The target is a DUF402 domain-containing protein from Bacillota.

Target sequence: MKKRFANAVKEGINEYYIKRVEEKYFNGYICLVKMKNVKKPWIVKDDELEDCILDENYEWLEIYPDNEKYAITAMFDDNNNLIEWYFDMIKTNGVENGVPYIYDLYLDLVIKSNGKEVVLDEDELKEALNNRDISKDDFNMAYKTMKKIQDKYRNNLGELIELTNKLYKEL

Starting binder: MSRKELIRELNQMFQELEEELEKNGDGEFVMELEEAIEEFRDDLIEEMDKKDASLKKLERKLRNFYREFMKEIEEEKQ

Predicted structure:
């Protein structure tokens, strides 16, 4: 499995800030990435929803909670409005030289700002299992973790918004 | 690789390609390569929006395009 570090792009392209947060509500790392020098907007289409998720001065707040089987990327537009959250299902996370990283399990859950859920990359997770790149336990854990996230936030998006805003203010 | 990470890599790669073109001045060569960048970007976005999109195939196309682009830039410098 390959490590994926916070702000996975080449340094010097975007502005970014990494911070360790130790509070009653959260323990972990955060990385705020501010997108610079973007030539054209990057729009994703999920069913009938079209959302720009990357453009000039858009921000991605990457959230790496301690001892969890997921990581979060909260995406903000250039007016500080939340667009969506990307939950990466992970095997584990860690830190090297002050930079958080994950071991990705491919399966992603997107929660739109209106609460709509989109599940991505199930086929990549299945292929990884078939190729023995991950274990059956890893495969089952990814789906178990995703269900826990869905159960937690599906009728309580306000809790996710509150967490996100509190962490944003830590920078 | 997830869709958001592919988009972040695409954005980074196109920034790098545009910066490299700026170092090579202006003219027909630069204009042709800028058109190639835009066309490739549009094709990738369209393919990425398909329900059966393969992120692995898209990543491979990206790396191949980057390699060929940089090769053409290097050959022009010589």
């Amino acid at each position: 499995m390959k490590k994926r570090f916070a702000n996975a792009v080449k340094e010097g392209i975007n502005e970014y800030y990494i911070k360790r947060v130790e509070e009653k509500y959260f323990n972990g790392y955060i990385c705020l990435v501010k997108m610079k020098n973007v030539k054209k907007p990057w729009i994703v289409k999920d069913d009938e929803l079209e959302d720009c998720i990357l453009d000039e001065n858009y921000e991605w707040l990457e959230i790496y909670p301690d001892n969890e089987k997921y990581a979060i990327t909260a995406m903000f537009d250039d007016n500080n409005n939340l667009i969506e959250w990307y939950f990466d299902m992970i095997k584990t996370n860690g830190v090297e030289n002050g930079v958080p990283y994950i071991y990705d399990l491919y399966l992603d859950l997107v929660i739109k700002s209106n609460g709509k859920e989109v599940v991505l990359d199930e086929d990549e997770l299945k292929e990884a299992l078939n190729n023995r790149d991950i274990s059956k336990d890893d495969f089952n854990m990814a789906y178990k973790t995703m269900k826990k996230i869905q159960d937690k936030y599906r009728n309580n998006l306000g809790e996710l918004i509150e967490l996100t805003n509190k962490l944003y203010k830590e920078l | 690789m997830s869709r958001k990470e592919l988009i972040r890599e695409l954005n980074q790669m196109f920034q790098e390609l545009e910066e490299e073109l700026e170092k090579n001045g202006d003219g027909e060569f630069v204009m042709e390569l800028e058109e190639a960048i835009e066309e490739f970007r549009d094709d990738l976005i369209e393919e990425m929006d398909k329900k059966d999109a393969s992120l692995k195939k898209l990543e491979r196309k990206l790396r191949n395009f980057y390699r060929e682009f940089m090769k053409e830039i290097e050959e022009e410098k010589q």

Every structure here is predicted, and every change in binding is computed from those structures rather than measured.

We begin with methionine in place of the binder's Phe14 and glutamate in place of Arg41. The calculation strongly disfavors this mutant and finds no reliable pose. In the starting design, which remains the parent, both residues rest against the target's Trp42, and Arg41 also hydrogen-bonds to the backbone of the target's Pro41. Disturbing two neighbors of that tryptophan at once may be the problem.

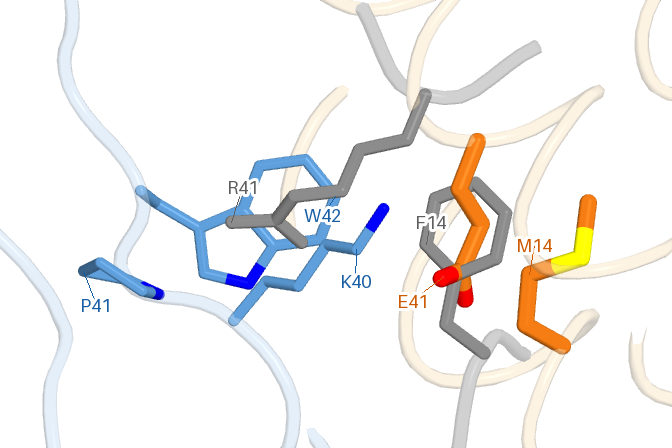
Glutamate in place of Arg41 and methionine in place of Phe14, with old side chains gray, new ones orange, and the target's Lys40, Pro41 and Trp42 blue. The close-ups each come from a single predicted structure, whose polar contacts are dashed; the description keeps to bonds found in a majority of the models.

Aspartate in place of Glu18, with methionine in place of Arg41, is expected to hurt, so the parent stays. Asp18 gains a salt bridge to the target's Lys39. But methionine cannot donate the hydrogen bond to the target's Pro41, and both it and the binder's Asn11 lose touch with Trp42. Those losses plausibly outweigh the new charge pairing.

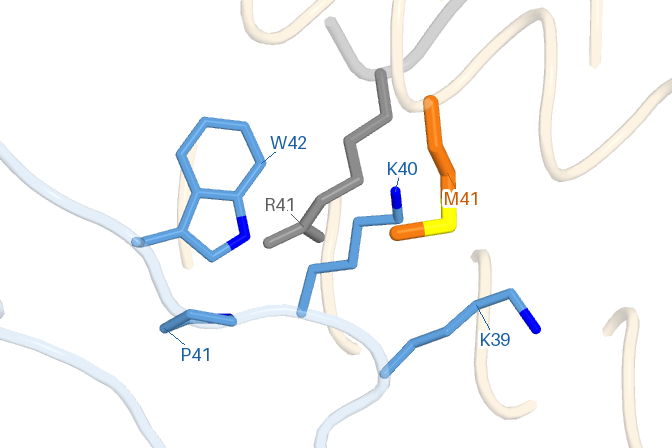
Methionine in place of Arg41, by the target's Lys39, Lys40, Pro41 and Trp42.

Next come phenylalanine in place of Arg8 and histidine in place of Arg41. The pair is predicted to be helpful and gives us a new parent. Arg8 lay against the target's Val9 and Trp60, forming a salt bridge with Glu62. Phenylalanine gives up that bridge but reaches Asn7, Lys10, Val33 and Met35 as well as Trp60, a largely nonpolar site that should suit a ring. His41 preserves the arginine's packing and backbone hydrogen bond.

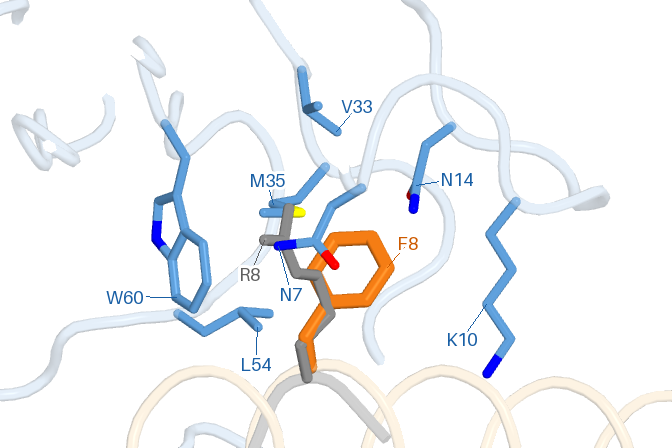
Phenylalanine in place of Arg8, among the target's Asn7, Lys10, Val33, Met35 and Trp60.

Glutamine in place of Asn11 and leucine in place of Met48 are predicted to be very harmful, and neither is kept. Asn11 hydrogen-bonds to the target's Trp42 and touches Val38 and Leu54, while Met48 only grazes Trp42 and Ile43. The mutant has no dependable pose, so we cannot tell which swap matters.

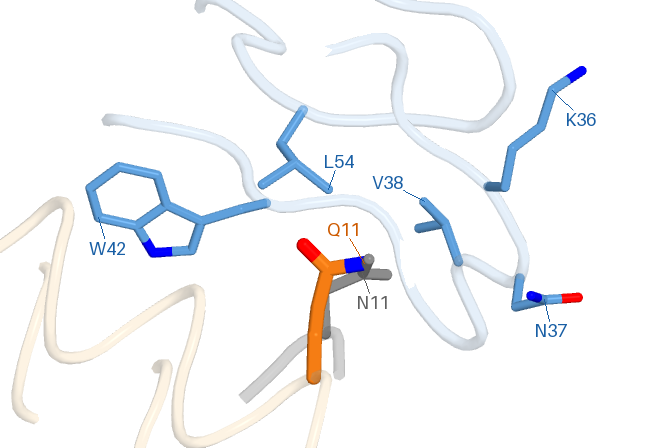
Glutamine in place of Asn11, near the target's Val38, Trp42 and Leu54.

With alanine in place of Gln15 and leucine in place of Met48, affinity is expected to fall, and the parent stands. Gln15 touches the target's Ile13 and hydrogen-bonds to the backbone of Lys36; alanine is too short for either job. Leu48 makes no lasting contact, and the binder's Arg3 loses its salt bridge to the target's Asp46.

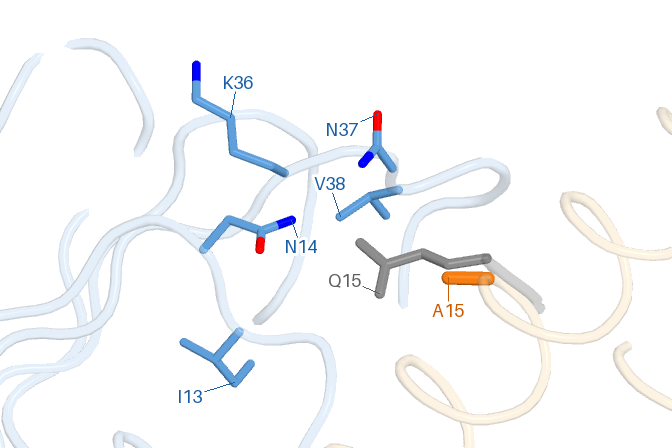
Alanine in place of Gln15, facing the target's Ile13, Lys36 and Asn37.

Lysine in place of Glu5, with isoleucine in place of Gln15, is disfavored by the calculation and set aside. Lys5 loses a hydrogen bond to the target's Asn7 and brings a positive charge close to Lys10. Ile15 leans on the target's Asn37, but its nonpolar side chain cannot bond to the Lys36 backbone. Either loss could contribute.

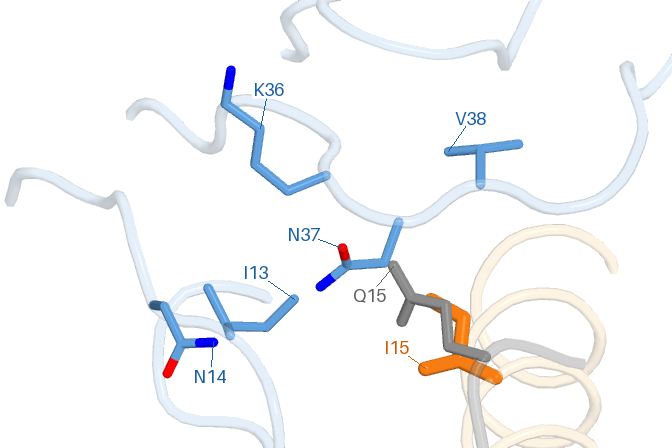
Isoleucine in place of Gln15, facing the target's Ile13, Lys36 and Asn37.

Now take methionine in place of Ser2 and tryptophan in place of Phe8. This mutant is expected to hurt badly, has no convincing pose, and is dropped. Ser2 hardly meets the target, whereas Phe8 sits against its Val33, Met35 and Trp60. The larger ring may not fit there, although it is never tested alone.

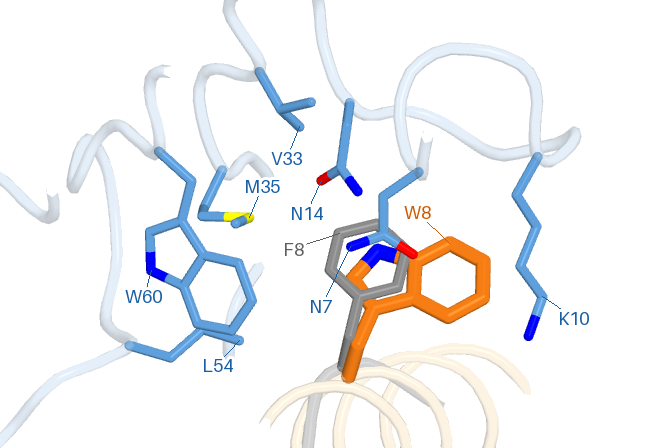
Tryptophan in place of Phe8, with the mutant laid onto the parent's pose, by the target's Val33, Met35 and Trp60.

Lysine in place of Glu5, together with asparagine in place of Leu10, is expected to reduce affinity sharply, leaving the parent unchanged. Leu10 lies against the target's Trp42, and asparagine is a more polar partner for that ring and a poorer helix former. Add the charge reversal near the target's Arg4, and we have possible reasons why no trustworthy pose emerges.

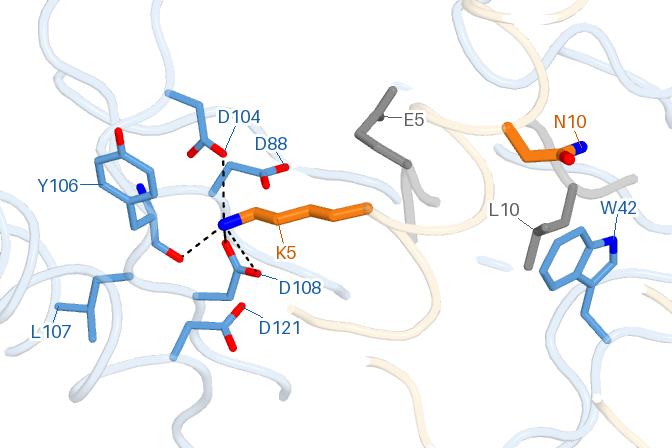
Lysine in place of Glu5 and asparagine in place of Leu10, shown with the target's Trp42, Asp88 and Asp108.

Lysine in place of Leu10 and valine in place of Gln12 are predicted to be harmful, and we keep neither. Lys10 still reaches the target's Trp42, but valine cannot make the glutamine's hydrogen bond to the Glu11 backbone. The binder's Arg3 also trades the target's Asp46 for Asp121, hinting that the first helix has shifted.

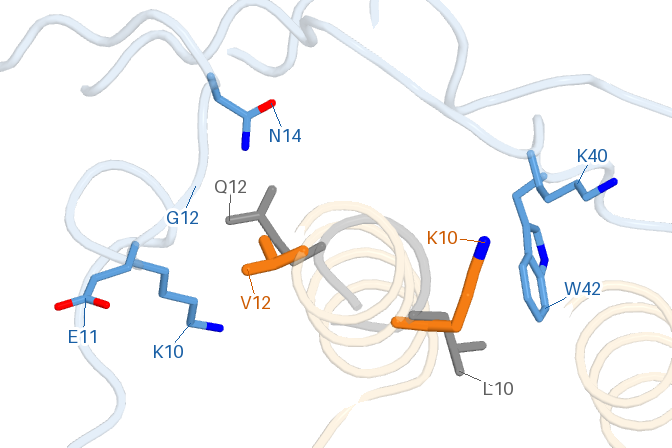
Valine in place of Gln12 and lysine in place of Leu10, by the target's Glu11 and Trp42.

In the second helix, asparagine in place of Ile45 and asparagine in place of Asp49 are expected to enhance affinity, and this mutant becomes the parent. Ile45 simply touched the target's Trp42; Asn45 keeps that contact and hydrogen-bonds to the Ile43 backbone. Asn49 exchanges a salt bridge with the target's Lys45 for backbone hydrogen bonds to Ile43 and Lys45. Amides can both donate and accept, which probably suits this strand's exposed backbone.

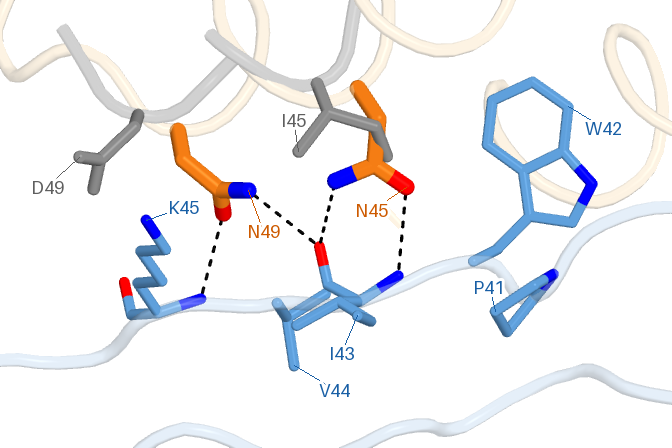
Asparagine in place of both Ile45 and Asp49, along the target's Trp42, Ile43, Val44 and Lys45.

The calculation disfavors tyrosine in place of Lys4 with arginine in place of Gln12, so the parent holds. Lys4 runs past the target's Trp60, Met75 and Tyr86 and pairs with Asp88. Tyrosine packs well here and hydrogen-bonds to Glu84, but sacrifices the salt bridge, which may matter more. Arg12 merely rests on the target's Glu11, which Gln12 only brushes in this parent.

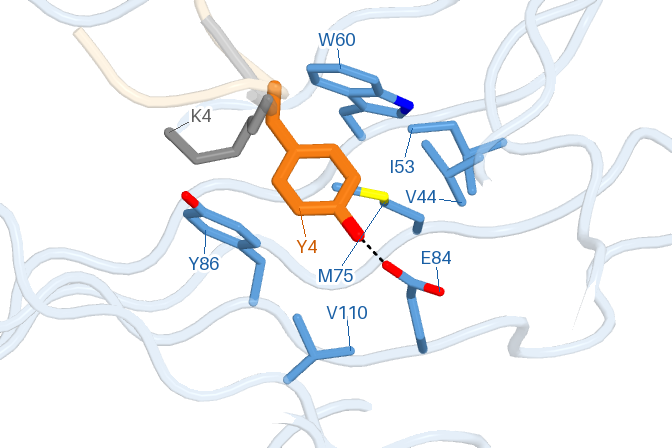
Tyrosine in place of Lys4, among the target's Trp60, Met75, Glu84 and Tyr86.

Threonine in place of Leu10, with glutamine in place of Asn11, is expected to help, and both swaps pass into the parent. Thr10 stays against the target's Trp42. Gln11 keeps the hydrogen bond to Trp42 and, being longer, also reaches Val38 and the Asn37 backbone, though it leaves Leu54. The binder's Glu18 and Glu34 gain salt bridges to the target's Lys39. The same glutamine was in a strongly disfavored mutant earlier, so its surroundings seem to matter.

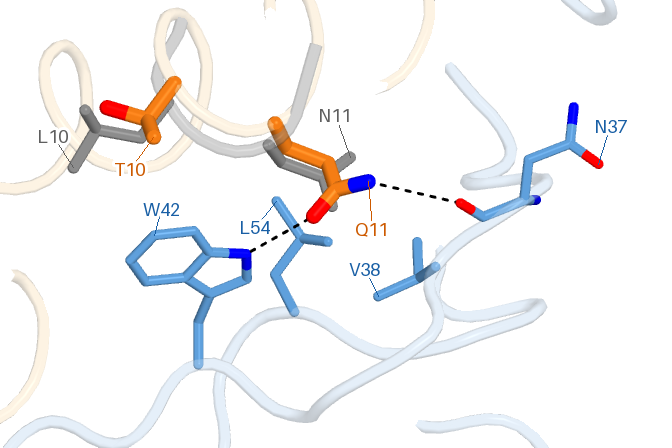
Glutamine in place of Asn11 and threonine in place of Leu10, by the target's Asn37, Val38 and Trp42.

Asparagine in place of Arg3 and isoleucine in place of Asp42 are expected to reduce affinity, and are not retained. Arg3 spans the target's Val44 and Leu120 and pairs with Asp46, while the shorter asparagine holds on to nothing. Ile42 touches the target's Lys40 but lacks the aspartate's salt bridge to it. Losing two charge pairs is a likely explanation.

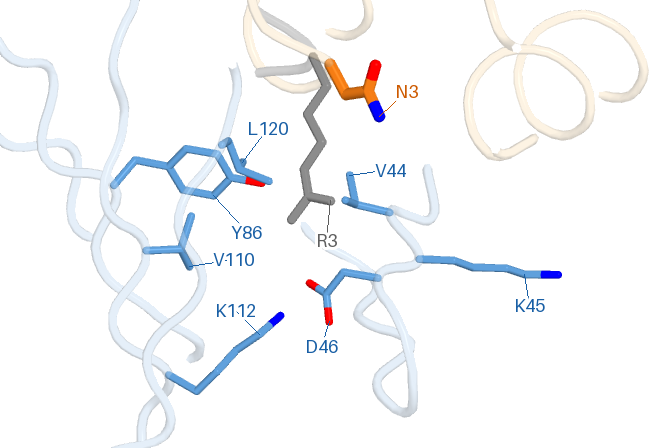
Asparagine in place of Arg3, near the target's Val44, Asp46 and Leu120.

Valine in place of Thr10 and valine in place of Phe14 make a mutant predicted to be harmful, so the parent carries on. Val10 still meets the target's Trp42, but Val14 leaves it for Lys39, and the binder's Arg3 again lets go of the target's Asp46. Valine is probably too small to stand in for the ring.

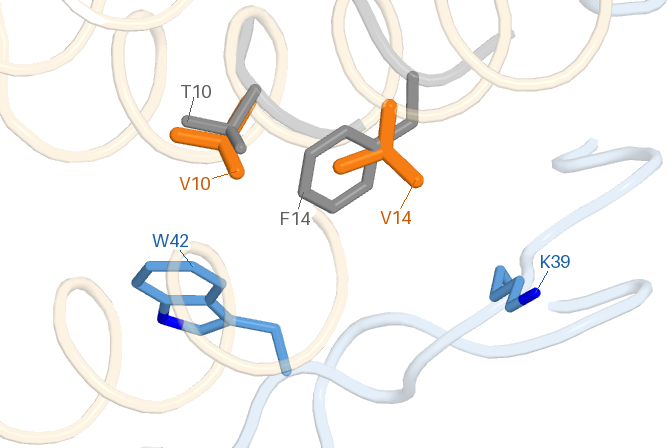
Valine in place of both Thr10 and Phe14, beside the target's Lys39 and Trp42.

Asparagine in place of Gln12, with histidine in place of Leu55, is predicted to be harmless but brings no clear gain, and the parent stays. Asn12 gives up the hydrogen bond to the backbone of the target's Glu11. His55 makes one to Glu124, where leucine only skimmed Asp121. The two effects may cancel, or both may be small.

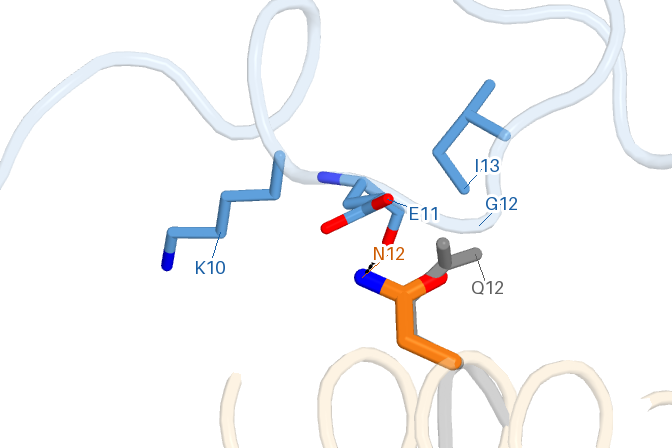
Asparagine in place of Gln12, by the target's Lys10, Glu11, Gly12 and Ile13.

That parent is the best design overall. It carries Phe8, Thr10, Gln11, His41, Asn45 and Asn49, has a confidently modelled interface, and is strongly favored over the start by the calculation.

Final binder: MSRKELIFETQQMFQELEEELEKNGDGEFVMELEEAIEEFHDDLNEEMNKKDASLKKLERKLRNFYREFMKEIEEEKQ

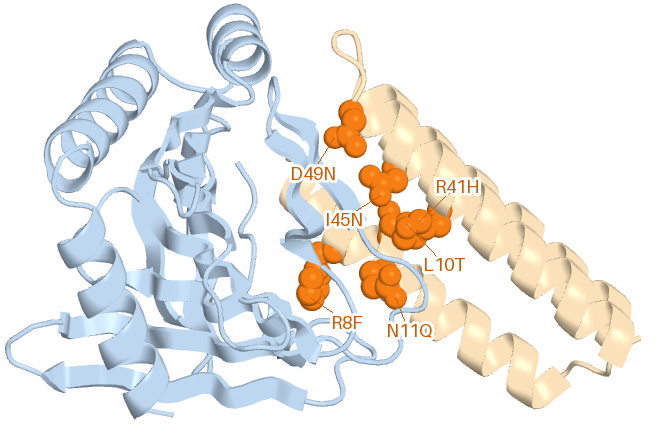
The final complex, with the target pale blue, the binder pale orange, and side chains that differ from the start as orange spheres.

So what does this target want? Remembering that the swaps all come in pairs, the predictions favor surrounding its Trp42 from two helices, with nonpolar side chains at binder positions 7, 14, 44 and 48, threonine at 10, and hydrogen-bond donors at 11 and 41. They favor phenylalanine at binder position 8, against the target's Val33, Met35 and Trp60, and asparagines at 45 and 49 for the backbone of the target's Ile43 and Lys45. Charges are best matched: the binder's Arg3 and Lys4 to the target's Asp46 and Asp88, and acids at binder positions 5, 9, 18, 34 and 42 to the target's Arg4, Lys10, Lys39 and Lys40.

The predictions argue against removing the ring at binder position 14, enlarging the one at 8, putting lysine at 5, or using side chains that cannot donate a hydrogen bond at 15 or 41. Extra packing does not seem to make up for losing the salt bridge from the binder's Lys4.